Mutating a minibinder against a Fusobacteriaceae nucleotidyltransferase domain protein

The starting design is a helical minibinder of 93 residues, modelled with its first, fourth and fifth helices against a helical surface of the target, a polymerase beta nucleotidyltransferase domain-containing protein from Fusobacteriaceae. All structures and binding outcomes here are computed predictions, and none comes from an assay.

Target sequence, possibly a single domain: MKEIKDIILEELSEIEKEIVYIFGSYAKGEATRSSDVDIAVYSLKDYDSFDFFLKAQNISKRIKREVDLVQLKQSSTVFQKEVIENGKVIFERSAIEREKFELLVFKKYSRLNEERKKIIENYGVEL

Starting design: SKEIKKEAVKLLAKAIKALKYYVDSKESQRKLNIAEKIAKEYEDDLDEAVKEVEKEAEQVNDKLLKKRIFILIRAAKNENVDALESFLDVLEN

Computed backbone of the complex, before any changes:
Amino acid sequence: MKEIKDIILEELSEIEKEIVYIFGSYAKGEATRSSDVDIAVYSLKDYDSFDFFLKAQNISKRIKREVDLVQLKQSSTVFQKEVIENGKVIFERSAIEREKFELLVFKKYSRLNEERKKIIENYGVEL
Amino acid sequence: SKEIKKEAVKLLAKAIKALKYYVDSKESQRKLNIAEKIAKEYEDDLDEAVKEVEKEAEQVNDKLLKKRIFILIRAAKNENVDALESFLDVLEN
């Protein structure tokens, strides 16, 4: 019997990828048999979002769960932060490169928070 | 080797110092200041430096920051100077 991780990685074999995360309820160990599987792929290349949708559907058919498949590089810094904070790594080409990416996201998120703080302090705008 | 261990602790201290510039909380800044000072103080004893820095890092309440500090600690513990230099480059640029 193949594990969900093995099926995911098999279906993503044609994607040049640096990291694959599972995130959401499945990653937290709160998953039931009906829980969706949320997958984030960090790749240095941009892929067509319809192609990603089709891959998500193929994975979904094999694991018999709804699957969301997201391109992490193109996602917002806030989303990237959520994935690296709460997700589980199921594939990495290099542990060091993944750790560098996660440090970069931390740096970007910190700058984003600093910028929002300045806006609130200077103009009294709540976001 | 002893030289590699010392370099790892030096780089750990530098990386913690660089990390402080991305931290807004006074409480977190204070903990990172202590961690940096510990690394400098135990420069000749990697095992003790890592042990004491770990104690400070465990007290950090910011989950994202804590995970980033432990990336640095693990690299130092493994005496991975190349990794520490790469991480420092990310933080400084």

The binder's Leu19, Tyr22, Leu64, Leu65 and Arg68 gather around target Phe106, while its fifth helix lies along target Ile96, Lys100 and Leu103. Each trial mutates the working design, meaning the best binder so far.

Trial 1 changes phenylalanine 87 to lysine in the fifth helix, where the ring rests against target Ile96, Glu99, Lys100 and Leu103. The predicted binding call is greatly weakened relative to the working design. No reliable pose emerges, perhaps because a flexible, charged chain cannot replace a ring in this partly nonpolar site.

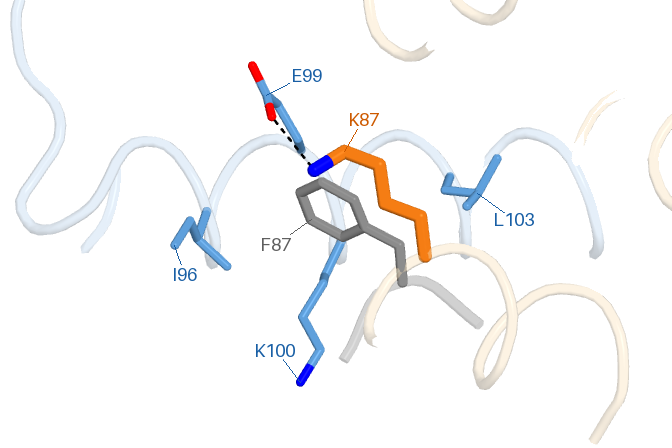
Phenylalanine 87 to lysine, with the old side chain gray, the new one orange, and target Ile96, Glu99, Lys100 and Leu103 blue. Only one of the repeated predictions is pictured each time, with dashes for its possible hydrogen bonds; the text follows the consensus of the predictions, so the two can differ.

Trial 2 changes leucine 91 to methionine, at a fifth-helix position that only grazes target Leu103 and Lys107. The mutation is likely a large setback. The binder cannot be placed with confidence. Such faint contacts do not explain this, though leucine may support the binder's own packing.

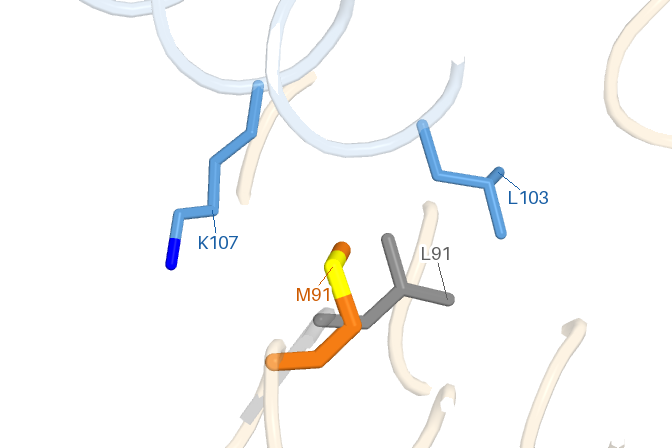
Leucine 91 to methionine, overlaid on the earlier pose near target Leu103 and Lys107.

Trial 3 changes alanine 83 to glycine, removing a fifth-helix methyl group that touches target Ile96. Here, predicted binding suffers badly. The pose becomes uncertain, plausibly because glycine both gives up that contact and loosens the helix.

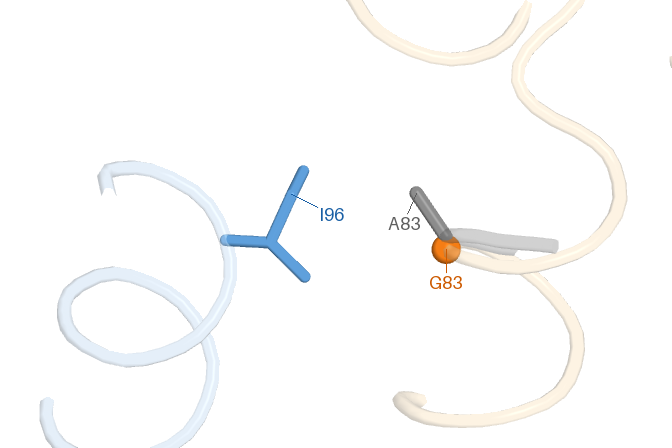
Alanine 83 to glycine, overlaid on the earlier pose near target Ile96.

Trial 4 changes phenylalanine 87 to histidine, revisiting the ring against target Ile96, Glu99, Lys100 and Leu103. What this does to predicted binding is essentially nothing, so Phe87 stays. His87 touches only Glu99, now with a hydrogen bond, and neighbouring contacts shift. A flat, largely neutral ring may be what histidine preserves and lysine lacks.

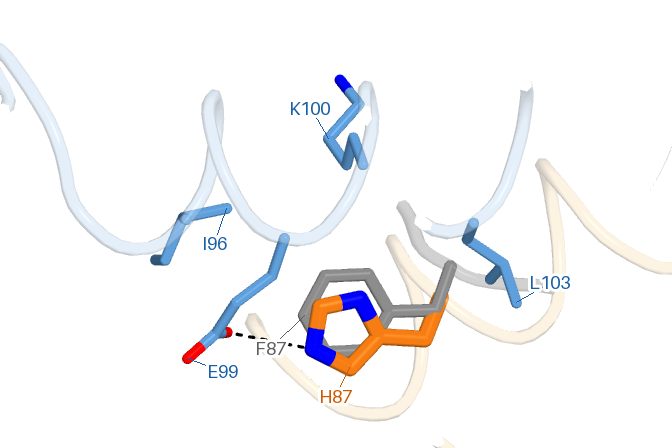
Phenylalanine 87 to histidine, among target Ile96, Glu99, Lys100 and Leu103.

Trial 5 changes asparagine 93 to histidine at the binder's tail, which has a backbone hydrogen bond to target Lys107. The computed binding call is about unchanged. The bond persists, presumably because it does not depend on the side chain.

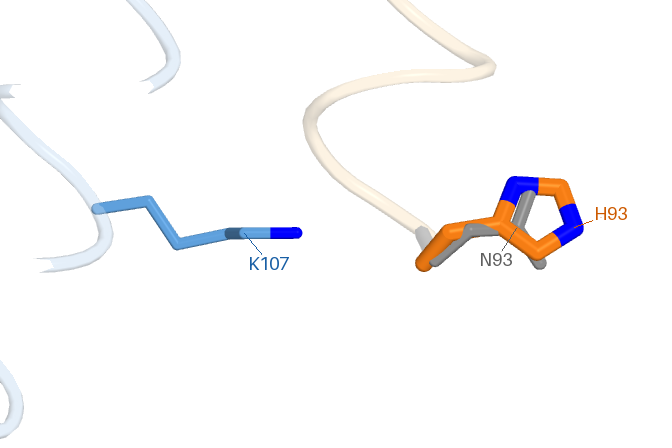
Asparagine 93 to histidine, beside target Lys107.

Trial 6 changes arginine 74 to asparagine in the fourth helix, where the arginine just brushes target Glu99. This is likely a wash. Asn74 makes no lasting target contact, suggesting that the original one contributes little.

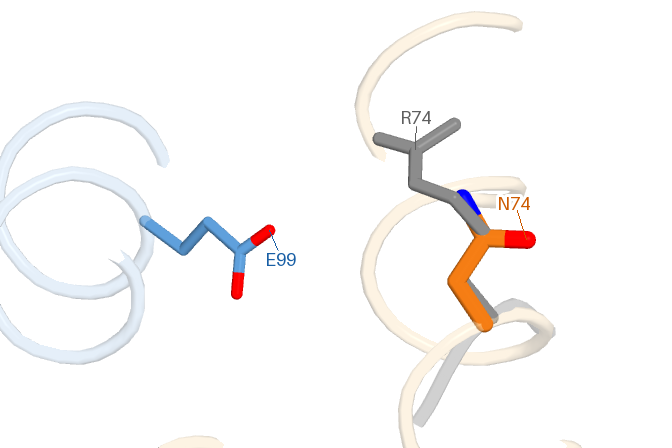
Arginine 74 to asparagine, near target Glu99.

Trial 7 changes serine 28 to asparagine, at a second-helix position without steady target contact. Modelled binding is essentially unaffected. Despite small contact shifts elsewhere, Asn28 also stays off the interface, which probably explains the tolerance.

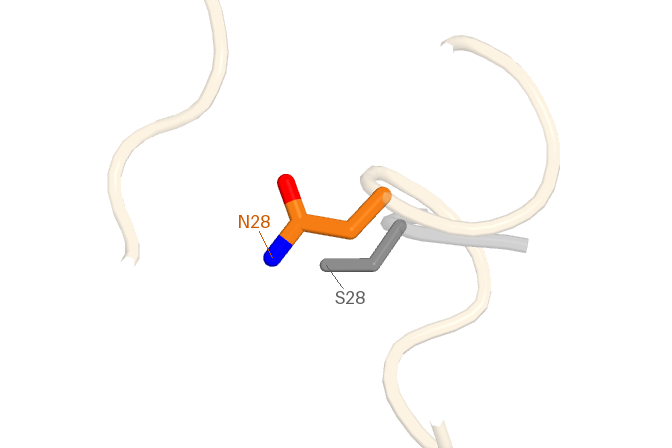
Serine 28 to asparagine, with no target residue close enough to draw.

Trial 8 changes valine 90 to phenylalanine. This fifth-helix valine nestles among target Lys100, Leu103 and Leu104, with a backbone hydrogen bond to Lys107. The variant's effect on predicted binding is to reduce it sharply. No dependable pose is found, and the ring may simply be too large for the space.

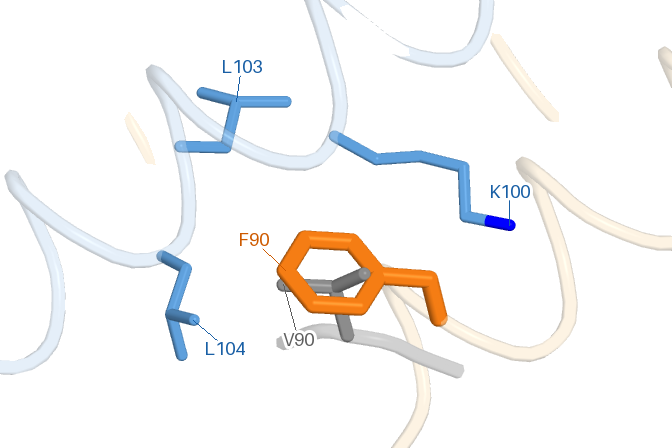
Valine 90 to phenylalanine, among target Lys100, Leu103 and Leu104.

Trial 9 changes leucine 19 to methionine, where the first helix meets target Phe106. The predicted binding call is level with the working design. Met19 keeps the contact, so either nonpolar chain seems to suit the ring.

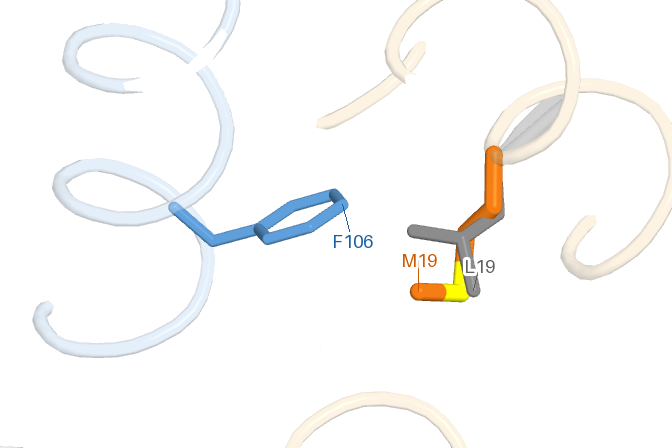
Leucine 19 to methionine, beside target Phe106.

Trial 10 changes arginine 68 to glutamine. From the fourth helix, the arginine lies against target Glu102, Leu103 and Phe106 and forms a salt bridge with Glu102. The mutation is likely a large improvement, and it enters the working design. Gln68 still touches Leu103 and Phe106 and hydrogen bonds to the Leu103 backbone. The salt bridge goes, binder Lys67 loses its bond to the backbone of target Glu85, and binder Arg74 comes near the similarly charged target Arg98. A shorter, neutral side chain may fit this nonpolar patch well enough to outweigh those costs.

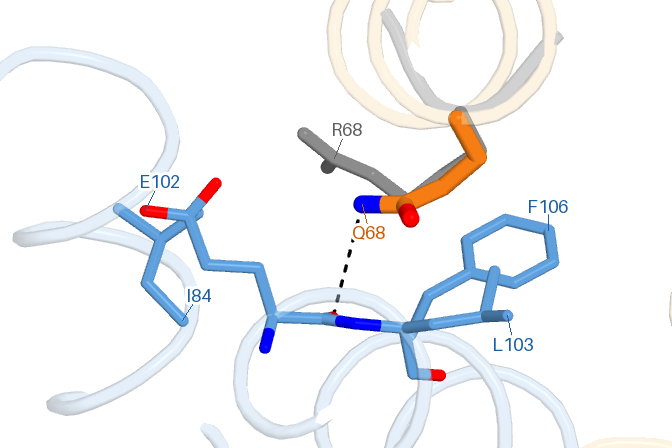
Arginine 68 to glutamine, among target Ile84, Glu102, Leu103 and Phe106.

Trial 11 changes leucine 91 to tyrosine, returning to the residue that skims target Leu103 and Lys107. Predicted binding suffers heavily against the new working design. No trustworthy pose remains, as with methionine, which hints that leucine's particular shape matters.

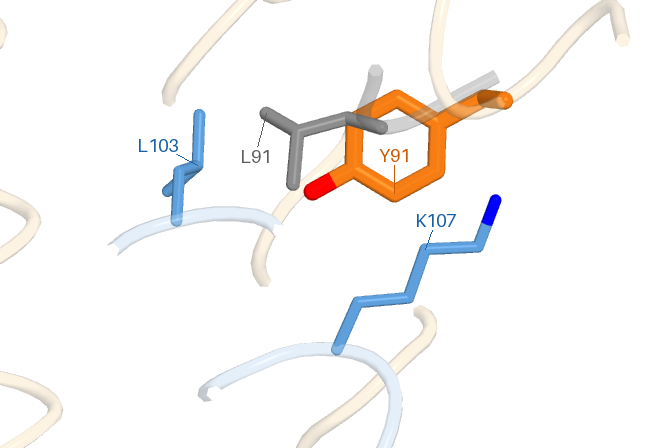
Leucine 91 to tyrosine, overlaid on the earlier pose near target Leu103 and Lys107.

Trial 12 changes valine 90 to glutamine, at the contact with target Lys100, Leu103 and Leu104. What this does to computed binding is reduce it greatly. The binder's placement is unresolved. Glutamine and phenylalanine are both larger than valine, so the site probably needs a compact nonpolar group.

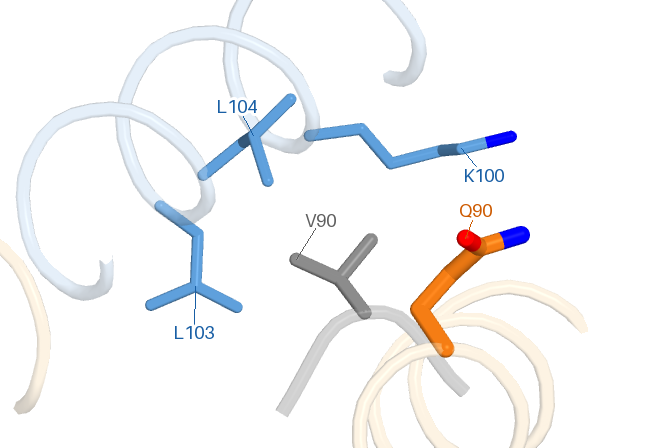
Valine 90 to glutamine, overlaid on the earlier pose among target Lys100, Leu103 and Leu104.

Trial 13 changes leucine 91 to aspartate, putting a charge where leucine lightly touches target Leu103 and Lys107. The predicted binding call is much weakened. Again no pose is convincing. With three very different replacements faring alike, Leu91 may be holding the fifth helix in position.

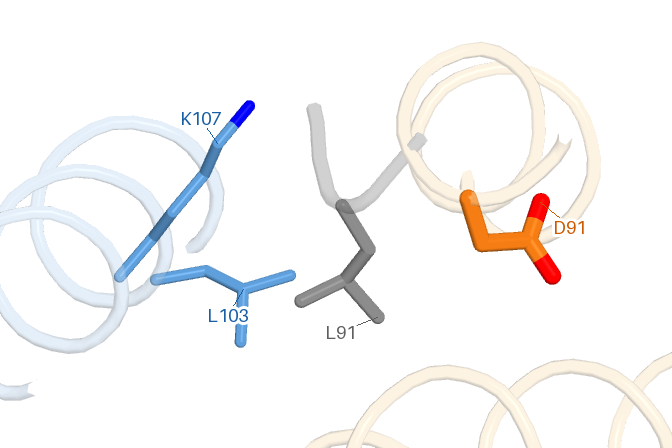
Leucine 91 to aspartate, overlaid on the earlier pose near target Leu103 and Lys107.

Trial 14 changes isoleucine 71 to leucine, where the fourth helix leans on target Glu99. This is likely a major setback. Leu71 still touches Glu99, but binder Ala83 loses target Ile96. Moving the side chain's branch may disturb how the fourth and fifth helices sit together.

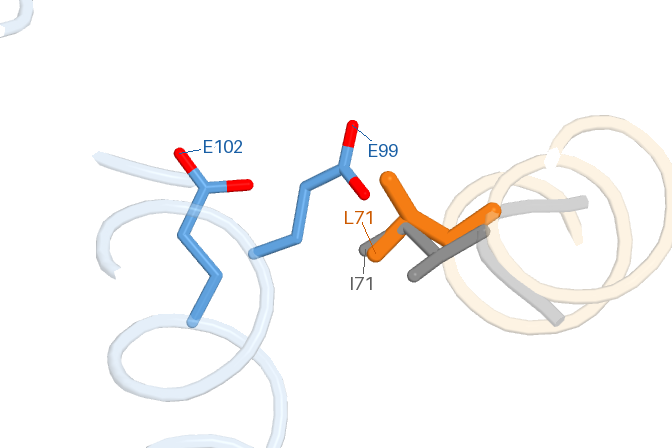
Isoleucine 71 to leucine, near target Glu99 and Glu102.

Trial 15 changes the binder's glutamate 85 to lysine, at a fifth-helix position with no persistent target contact. Predicted binding improves, and Lys85 joins Gln68 in the working design. The lysine makes no steady contact either, so contacts do not explain the gain. Altered overall charge or helix stability may contribute.

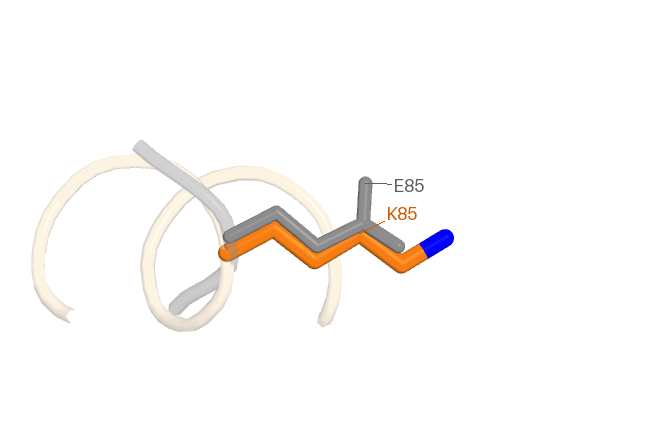
Binder glutamate 85 to lysine, with no target residue close enough to draw.

Trial 16 changes serine 86 to alanine, where the fifth helix touches target Lys100. The variant does essentially nothing to predicted binding. Ala86 keeps the contact, and binder Leu64 gains a backbone hydrogen bond to target Glu85. The serine hydroxyl appears dispensable.

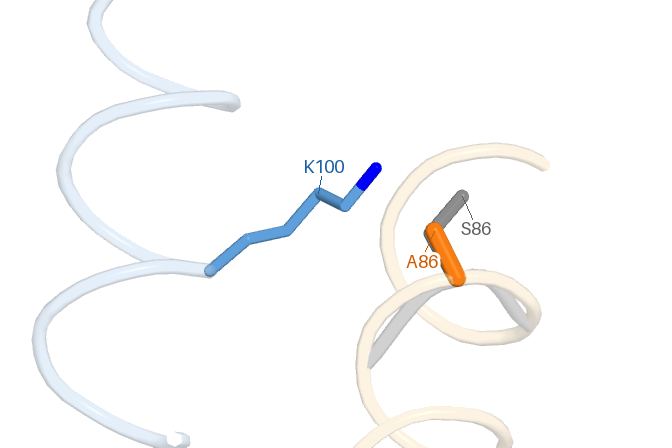
Serine 86 to alanine, beside target Lys100.

Trial 17 changes serine 86 to glutamine, at the same contact with target Lys100. The computed binding call is about unchanged, so Ser86 stays. Gln86 touches Lys100 and adds a hydrogen bond to it, which may gain little in competition with water.

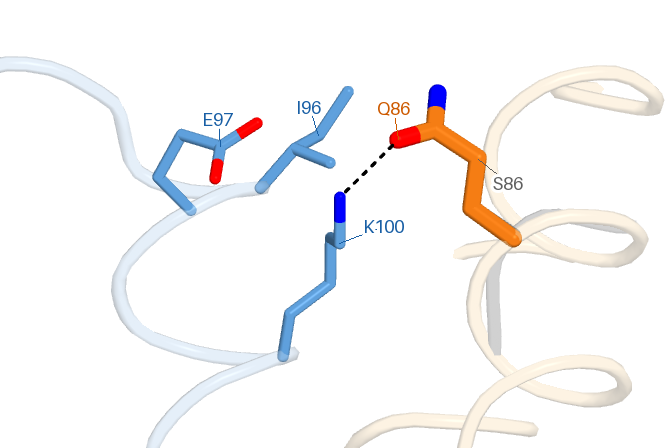
Serine 86 to glutamine, near target Ile96, Glu97 and Lys100.

Trial 18 changes leucine 64 to glutamate. In the working design, this fourth-helix leucine lies against target Lys81, Ile84, Glu85 and Phe106. Modelled binding suffers severely. Glu64 retains only target Glu85 and Phe106, and binder Tyr22 loses Phe106. Repulsion from target Glu85 and lost nonpolar packing probably outweigh a new salt bridge between binder Lys67 and target Glu102.

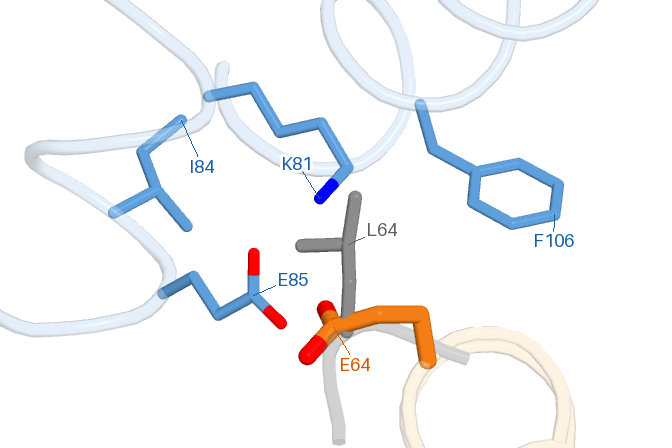
Leucine 64 to glutamate, among target Lys81, Ile84, Glu85 and Phe106.

Trial 19 changes glutamine 68 to glutamate, where the glutamine rests on target Leu103 and Phe106. The effect on predicted binding is a steep reduction. No reliable pose is found. Since glutamine outperforms both arginine and the similarly shaped glutamate, this site seems to prefer a neutral residue, and nearby target Glu102 may also repel an acid.

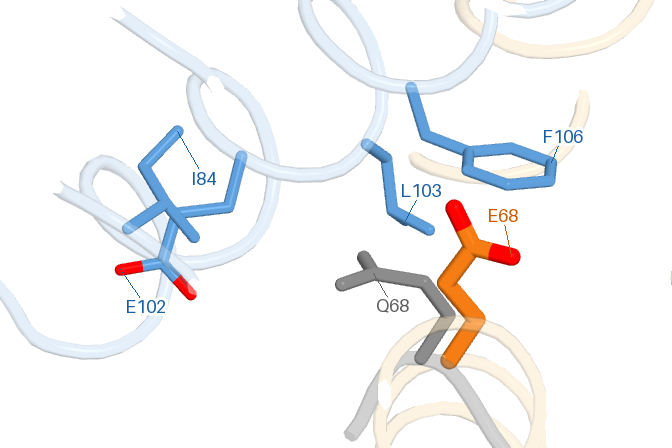
Glutamine 68 to glutamate, among target Ile84, Glu102, Leu103 and Phe106.

The best design overall carries arginine 68 to glutamine and glutamate 85 to lysine. It is predicted to bind far better than the start, with a confidently modelled interface.

Final design: SKEIKKEAVKLLAKAIKALKYYVDSKESQRKLNIAEKIAKEYEDDLDEAVKEVEKEAEQVNDKLLKKQIFILIRAAKNENVDALKSFLDVLEN

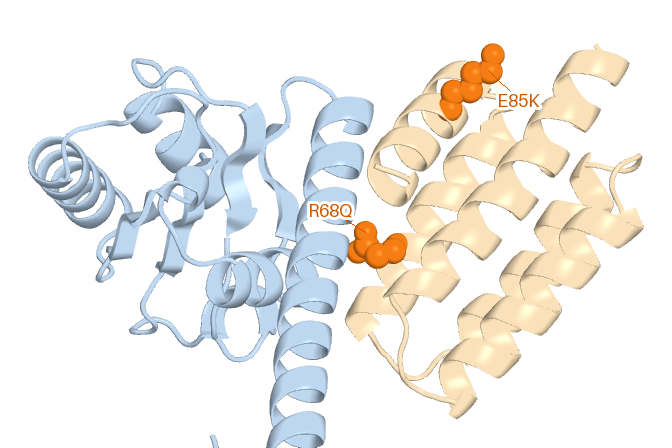
The whole final complex, with the target pale blue, the binder pale orange, and binder Gln68 and Lys85 as orange spheres.

Against this target, the predictions favor close, uncharged packing around its Leu103 and Phe106. The binder's Leu19, Tyr22, Leu64 and Leu65 supply nonpolar surface for Phe106, with methionine tolerated at 19, while neutral Gln68 touches both target residues. Further along the binder, the predictions favor isoleucine at 71, alanine over glycine at 83, a ring at 87, compact valine at 90 and leucine at 91, despite its scant target contact. Off the interface, lysine is preferred to glutamate at binder position 85, and positions 28, 74, 86 and 93 accept the replacements tried. The changes to avoid, by these predictions, are an acid at 64, charge at 68, lysine at 87, extra bulk at 90, and even conservative swaps at 71 and 91.